The target is the hydrogenase assembly chaperone HypC from Clostridia.

Target sequence: MCVALPGKIVELNGNLATVDFNGNKVVADSGLVNVAIGDNVLVHAGCIIQKMDDKLANEMNELFNEIEGLSI

Starting nanobody (both chains are numbered sequentially): QVQLQESGGGLVQPGGSLRLSCIASGRTDGLFFMGWFRQVPGKERTFVSGIWWDAGTIYYVNSVKGRFTISRDRAKNTVYLQMNSLKPEDTAVYYCAAIVLSDQEMYWGQGTQVTVSS

This is the structural model for those sequences.
Amino acid sequence: MCVALPGKIVELNGNLATVDFNGNKVVADSGLVNVAIGDNVLVHAGCIIQKMDDKLANEMNELFNEIEGLSI
Amino acid sequence: QVQLQESGGGLVQPGGSLRLSCIASGRTDGLFFMGWFRQVPGKERTFVSGIWWDAGTIYYVNSVKGRFTISRDRAKNTVYLQMNSLKPEDTAVYYCAAIVLSDQEMYWGQGTQVTVSS
């Protein structure tokens, strides 16, 4: 699961964020980056490492929609 | 602020080989991804292969696995695509793409035509 695609934050509980990757939801640590529900983010090693602009995130999701087995 | 230049396309017979190159120039700090897409007239661009730049992770779509090999020269900000065992269905314009996170932008080359025909 080394392919880094953006996911969208759908839930926040303290320092934990639920991130949705096209229906696949994972929990990631949000303590390093100030985030809000609806933000597009990159996750690495269980941690949110960066926000991504909505435009870029949408472009990536459209262009990379053929990648099989995408999951964190 | 990033320019991409592809080279290496051409006309080959089925079973033949081509090697594509793409060099990124300009402000390339923060380079996150470089890779290849292809487009047949009248259809959307589709992903072929790419490298997530810092991690070095490589991905191939299933239709090219075992036939195409992507590689890079990090010092030159260059990505290569070795295309072996080419088939008529590989015919397309091949575009280099790069994502630079510091810019929050995806950049595209001008494209290079690959034609596989007897």

All structures and binding outcomes described here come from computation, not from measurement.

The first step pairs p.Gln104Ala with p.Glu105Gly in the nanobody's CDR3 and is predicted to improve binding. Gln104 lies against target Met52 and Asp53, hydrogen-bonding to the latter's backbone, whereas alanine keeps only a contact with Asp53. Position 105 just grazes target Leu56 before and after. Elsewhere, binder Phe32 reaches target Met60, and binder Phe47 gains contact and a backbone hydrogen bond with target Glu66. Binder Phe37 and Phe47 leave target Phe64, and binder Leu101 leaves target Leu42. Smaller residues may let the nanobody settle differently, though neither mutation can be credited alone. This double mutant becomes the template, the design on which further mutations are made.

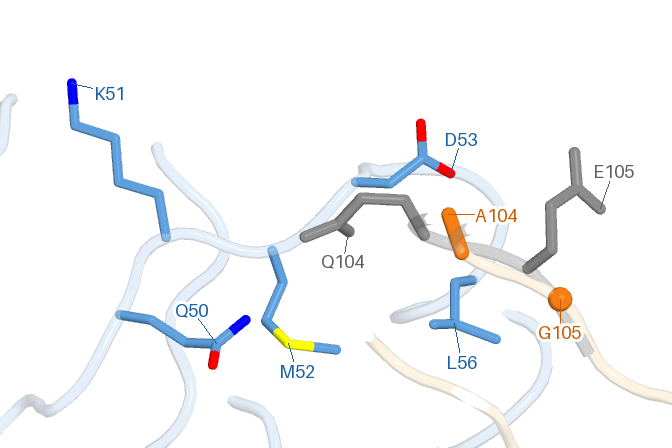
Close-up of p.Gln104Ala and p.Glu105Gly near target Met52, Asp53 and Leu56, with old side chains gray, new ones orange and target residues blue. These views use one predicted model apiece and draw its polar contacts as dashes; the text counts only contacts that most of the models share.

The next step, p.Leu101Tyr in CDR3, is computed to be strongly unfavorable. Leu101 rests on target Met52, a flexible, nonpolar partner. The variant cannot be placed reliably on the target, so its contacts are unknown, but a rigid ring may be a poor substitute for leucine's shape.

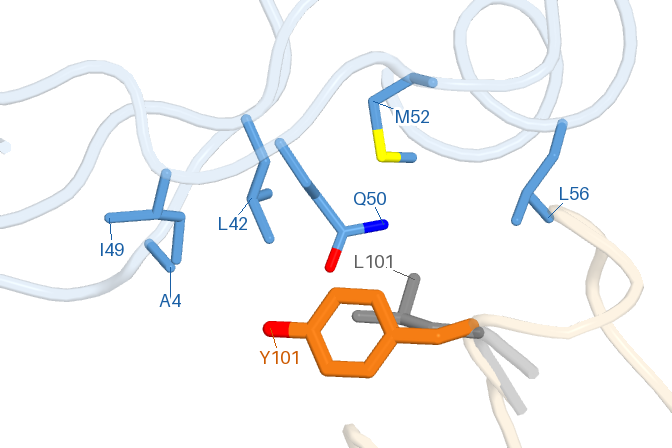
The p.Leu101Tyr variant laid onto the template's pose, near target Leu42 and Met52.

Combining p.Trp52Glu in CDR2 with p.Met106Leu in CDR3 is predicted to impair binding severely. Trp52 covers target Val3, Phe64 and Leu70 and hydrogen-bonds to the backbone of Ala4, while Met106 lies along the target helix at Leu56, Glu59, Met60 and Leu63. No dependable complex emerges. A carboxylate among nonpolar side chains is a plausible cause, although this step cannot separate the mutations.

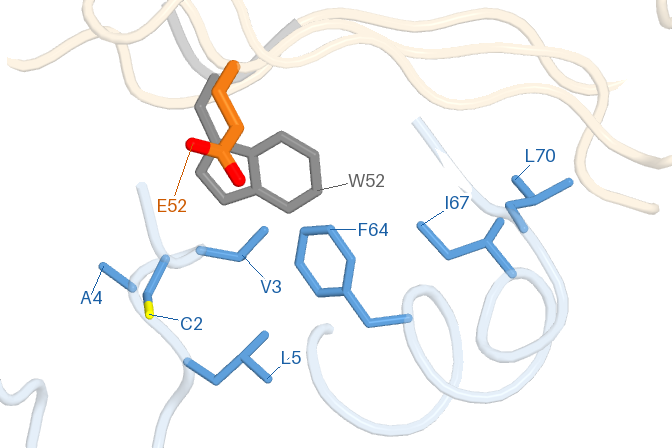
Close-up of p.Trp52Glu with target Val3, Ala4, Phe64 and Leu70.

In CDR1, p.Phe33Leu is computed to be highly unfavorable. Phe33 meets target Phe64, ring against ring, and with leucine the binding geometry becomes uncertain. Since leucine is also hydrophobic, the size or flatness of the ring probably matters.

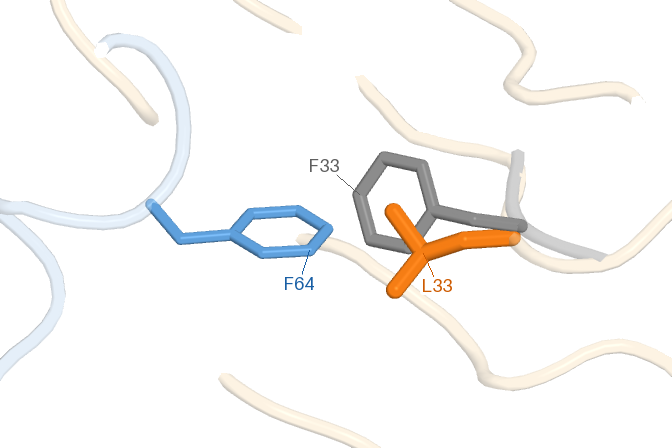
The p.Phe33Leu variant laid onto the template's pose, beside target Phe64.

Two CDR3 mutations, p.Ile99Tyr and p.Leu101Gln, together are predicted to impair binding greatly. Ile99 sits against Leu56, Met60 and Phe64 on the hydrophobic face of the target helix, and Leu101 touches target Met52. The variant finds no convincing position. Added bulk at 99, added polarity at 101, or both could be responsible.

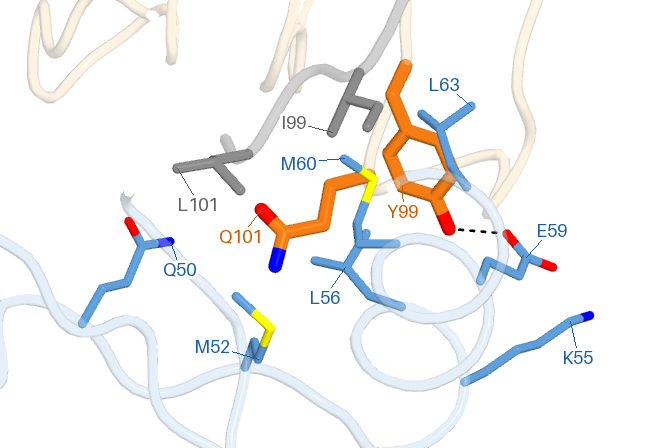
Close-up of p.Ile99Tyr and p.Leu101Gln with target Met52, Leu56, Met60 and Leu63.

The pairing of p.Phe33Met and p.Ala104Trp is computed to be very unfavorable. It removes the ring facing target Phe64 and puts a large indole where alanine touches target Asp53. With no trustworthy model of the complex, lost aromatic contact and crowding both remain possible explanations.

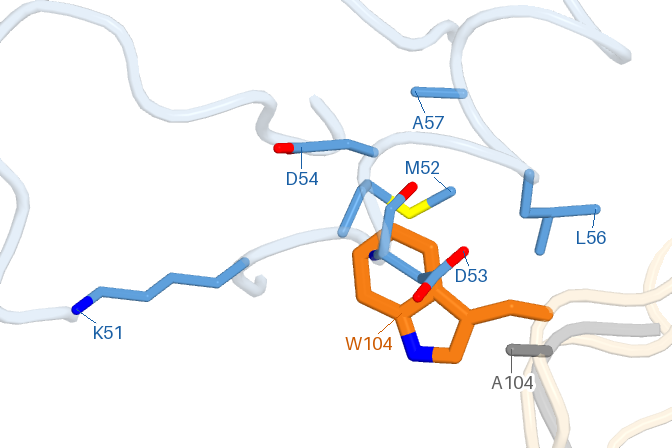
The p.Ala104Trp mutation laid onto the template's pose, near target Met52, Asp53 and Leu56.

On its own, p.Met106Leu is predicted to improve binding. Methionine touches target Leu56, Glu59, Met60 and Leu63, while leucine retains only Glu59. In exchange, binder Tyr59 gains contact with target Met1, and binder Ala104 with target Leu56. The local contacts do not explain the gain, which may come from a better fit elsewhere. The result also points to p.Trp52Glu as the damaging member of the earlier pair. Leu106 joins Ala104 and Gly105 in the template.

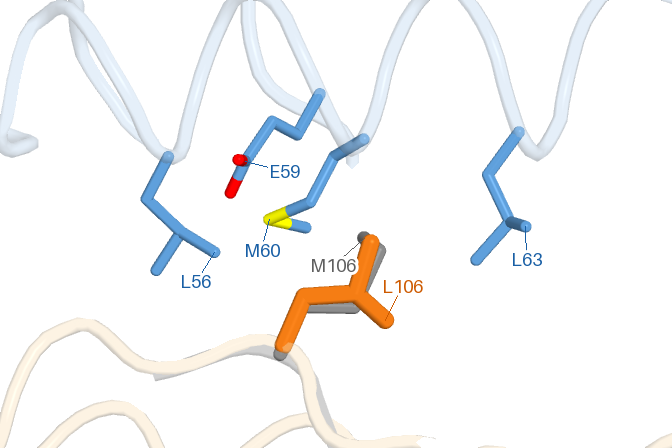
Close-up of p.Met106Leu with target Leu56, Glu59, Met60 and Leu63.

At the same position, p.Leu106Phe is computed to be strongly unfavorable. The ring reaches target Leu56, Met60 and Leu63 as well as Glu59, much as methionine does. Binder Phe37 and Phe47 return to target Phe64, and binder Leu101 to target Leu42, but Phe47 loses its contact and hydrogen bond with target Glu66, and binder Tyr59 loses target Met1. A longer reach at 106 may shift the nanobody at the expense of distant contacts. The template keeps leucine.

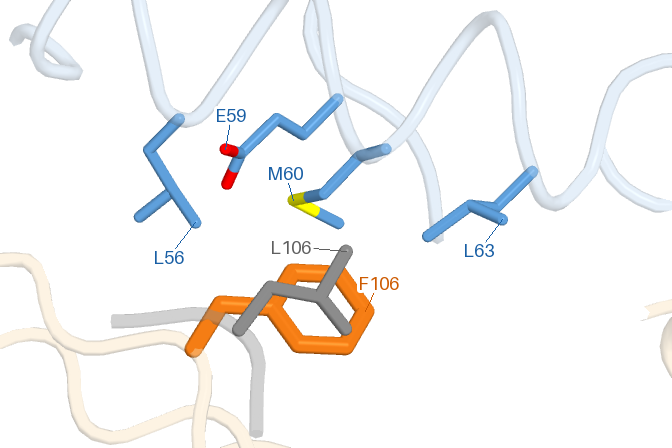
Close-up of p.Leu106Phe with target Leu56, Glu59, Met60 and Leu63.

A step combining p.Thr57Ala in CDR2 with p.Gly105Leu in CDR3 is predicted to impair binding sharply. Thr57 touches Met1 and Val3 at the target's N-terminus, and Gly105 only brushes target Leu56. The variant's placement is unresolved. Alanine may cover the N-terminus too poorly, or the loop may need glycine's backbone freedom.

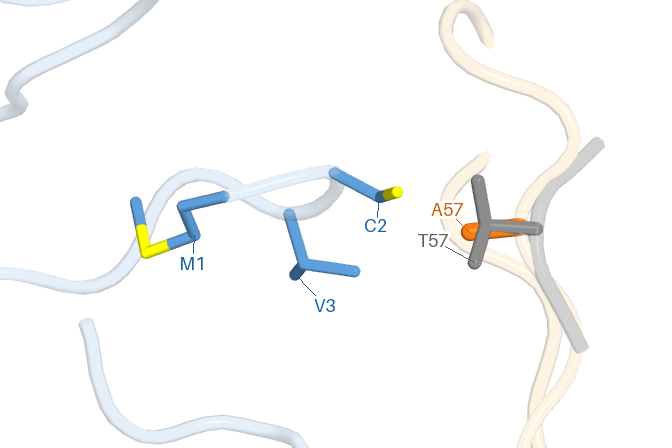
Close-up of p.Thr57Ala with target Met1, Cys2 and Val3.

Together, p.Tyr59His in CDR2 and p.Ile99Arg are computed to be deeply unfavorable. Tyr59 bridges the two ends of the target chain, touching Met1, Ile67, Gly69 and Leu70 and hydrogen-bonding to the backbones of Met1 and Gly69. Histidine has a shorter reach, and arginine brings charge to the helix face that Ile99 covers. Either could explain why no reliable complex is found.

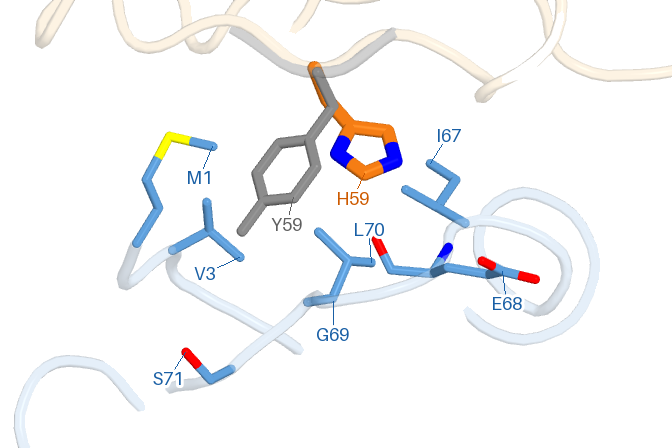
The p.Tyr59His mutation laid onto the template's pose, near target Met1, Ile67, Gly69 and Leu70.

Taken alone, p.Ile99Arg is predicted to impair binding severely, again leaving the complex ill defined. Isoleucine's partners, target Leu56, Met60 and Phe64, offer nothing to compensate a buried charge. This mutation could account for the preceding result, so the effect of histidine at binder position 59 remains unknown.

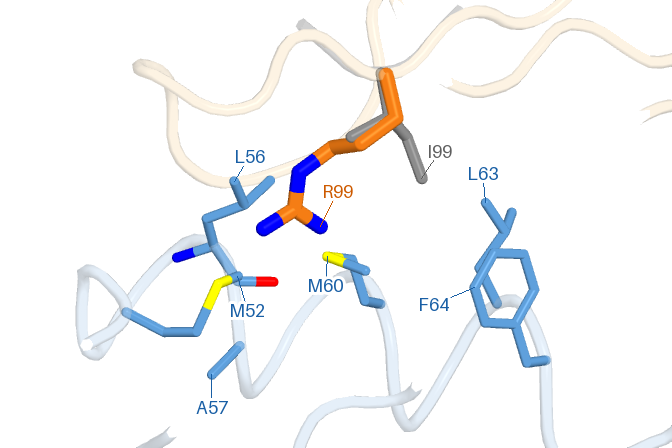
The p.Ile99Arg variant laid onto the template's pose, near target Leu56, Met60 and Phe64.

With p.Thr57Phe, the change is computed to be strongly unfavorable. The ring touches target Cys2 in place of Met1 and Val3. Binder Phe37 and Phe47 move onto target Phe64, and binder Trp52 gains side-chain contact with target Ala4. Meanwhile binder Phe32 loses Ala4, and Phe47 loses its hold on target Glu66. The rearrangement partly resembles that of p.Leu106Phe and suggests that bulk here displaces the nanobody.

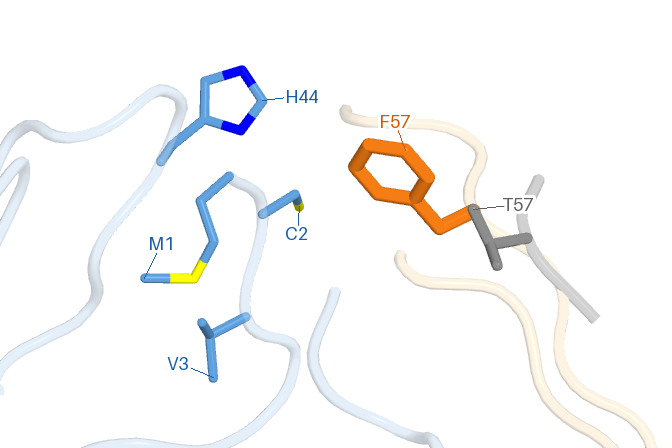
Close-up of p.Thr57Phe with target Met1, Cys2 and Val3.

Binding is predicted to be greatly impaired by p.Trp52Asn, for which no credible arrangement is obtained. Asparagine can donate a hydrogen bond, as tryptophan presumably does to the backbone of target Ala4, but it is too small to span target Val3, Phe64 and Leu70. As with glutamate, the loss of a broad nonpolar surface is the likely cost.

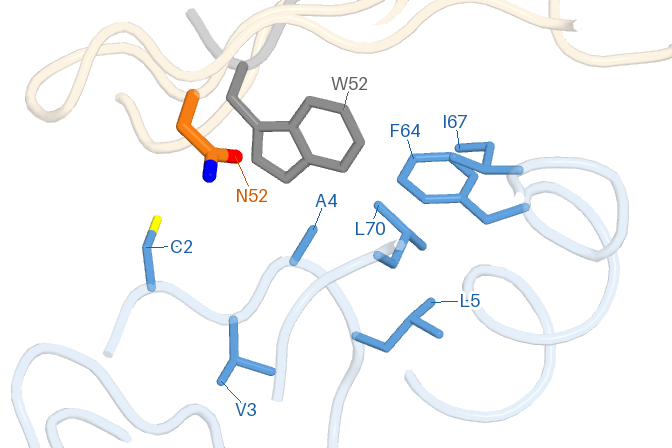
Close-up of p.Trp52Asn with target Val3, Ala4, Phe64 and Leu70.

The mutation p.Ile99Leu is computed to be highly unfavorable, and the variant has no well-defined position on the target. Leucine matches isoleucine in size and hydrophobicity but branches one carbon farther from the backbone. The fit against target Leu56, Met60 and Phe64, or the shape of CDR3 itself, appears to depend on that detail.

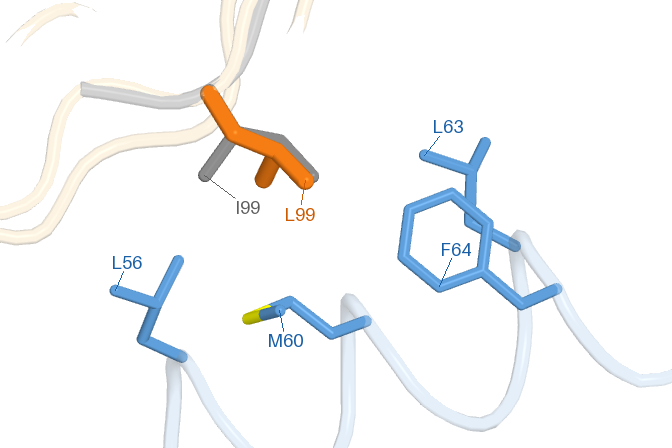
Close-up of p.Ile99Leu with target Leu56, Met60 and Phe64.

Introducing p.Ile99Leu alongside p.Leu106Ile is predicted to impair binding heavily. Both residues face the target helix, Ile99 at its hydrophobic patch and Leu106 at Glu59, and the new contacts cannot be determined. Because leucine at 99 is already damaging alone, the step shows only that isoleucine at 106 does not rescue it.

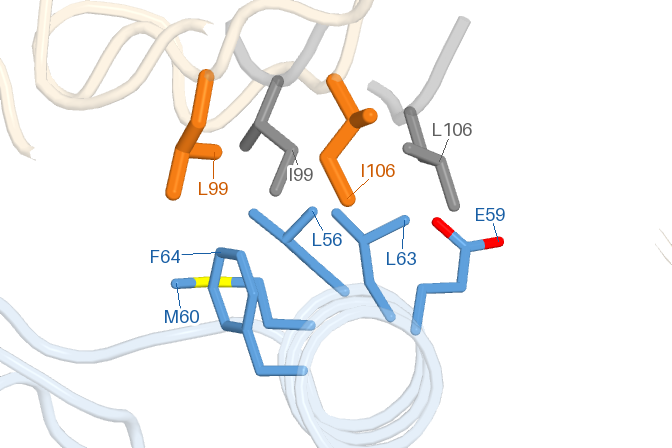
Close-up of p.Ile99Leu and p.Leu106Ile with target Leu56, Glu59, Met60 and Phe64.

In CDR3, p.Leu101Ser is computed to be very unfavorable and yields no secure placement. Serine is short and polar, and probably cannot replace leucine against target Met52. Given the tyrosine result, this position seems to call for a medium-sized aliphatic side chain.

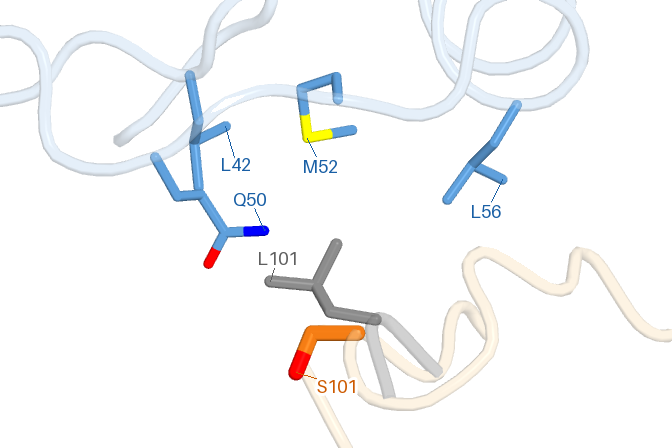
The p.Leu101Ser variant laid onto the template's pose, near target Leu42 and Met52.

The step to p.Phe33Ser is predicted to impair binding severely, with no reliable complex to inspect. Serine offers almost no nonpolar surface to target Phe64. The result agrees with those of the leucine and methionine variants in suggesting a need for the ring.

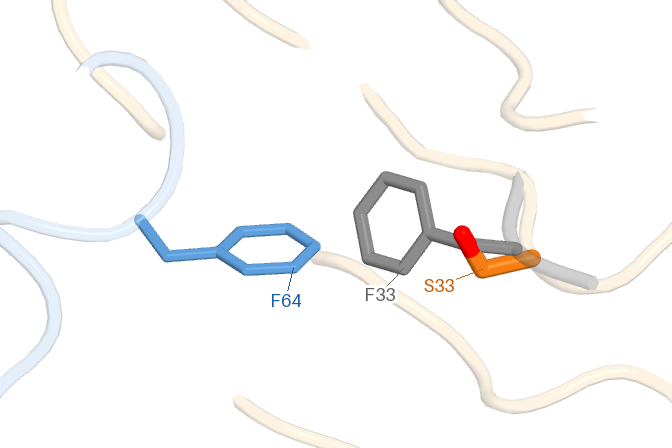
The p.Phe33Ser variant laid onto the template's pose, beside target Phe64.

Removing a hydroxyl through p.Tyr59Phe is computed to be strongly unfavorable. The ring still touches target Ile67, Gly69 and Leu70, but the contact with Met1 and the hydrogen bonds to the Met1 and Gly69 backbones disappear. Binder Thr57 also loses target Val3, and binder Leu101 loses target Met52. New contacts from binder Phe37 and Phe47 to target Phe64, and from binder Leu106 to target Leu63, do not compensate. The hydroxyl appears to anchor the nanobody to both ends of the target chain.

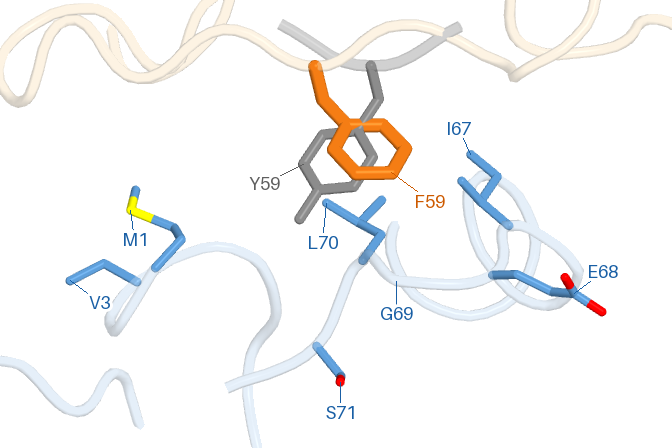
Close-up of p.Tyr59Phe with target Met1, Ile67, Gly69 and Leu70.

The combination of p.Ala104Gln and p.Leu106Val is predicted to impair binding greatly. Glutamine regains target Met52 and the hydrogen bond to the Asp53 backbone, and valine touches target Leu63 as well as Glu59. However, binder Ile99 loses target Leu56, binder Leu101 loses target Met52, and framework Asn62 loses a hydrogen bond to target Glu68. These losses may outweigh the local gains, though the two mutations cannot be judged separately.

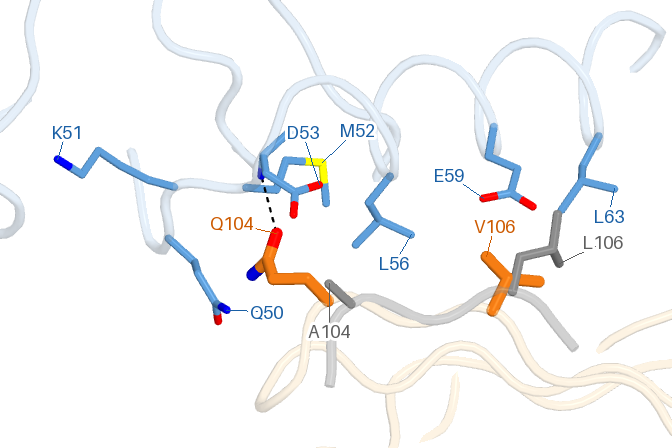
Close-up of p.Ala104Gln and p.Leu106Val with target Met52, Asp53, Glu59 and Leu63.

The best design overall is therefore the template carrying p.Gln104Ala, p.Glu105Gly and p.Met106Leu. It is predicted to bind far better than the starting nanobody, with moderate confidence in its modelled interface.

Final sequence: QVQLQESGGGLVQPGGSLRLSCIASGRTDGLFFMGWFRQVPGKERTFVSGIWWDAGTIYYVNSVKGRFTISRDRAKNTVYLQMNSLKPEDTAVYYCAAIVLSDAGLYWGQGTQVTVSS

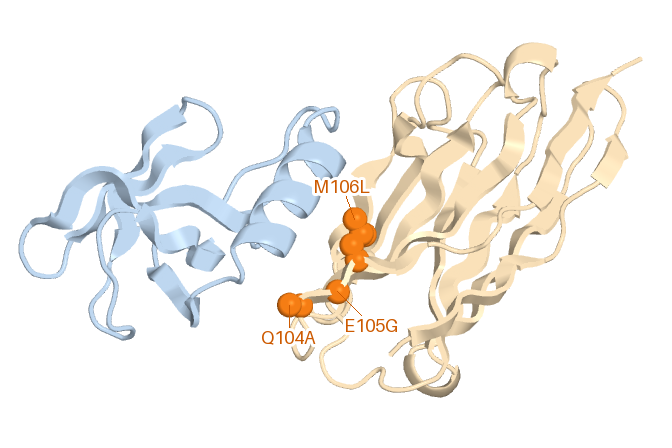
The whole final complex, with the target pale blue, the binder pale orange and side chains that differ from the start as orange spheres.

Against HypC, the predictions favor closely fitted nonpolar side chains, anchored by hydrogen bonds to the target backbone. The target's helical patch of Leu56, Met60 and Phe64 is best met by isoleucine at binder position 99, with phenylalanine at 33 against Phe64. The target's chain ends suit tryptophan at 52, tyrosine with its hydroxyl at 59 and a compact threonine at 57. Leucine is favored at 101, beside target Met52, and at 106, beside target Glu59. Alanine and glycine at 104 and 105 are favored as a pair.

The predictions disfavor charged or small polar residues at the hydrophobic sites, added rings at 57, 101 and 106, and even conservative replacements at 33, 59 and 99. They favor preserving the fit of the whole interface over adding contacts at any single position.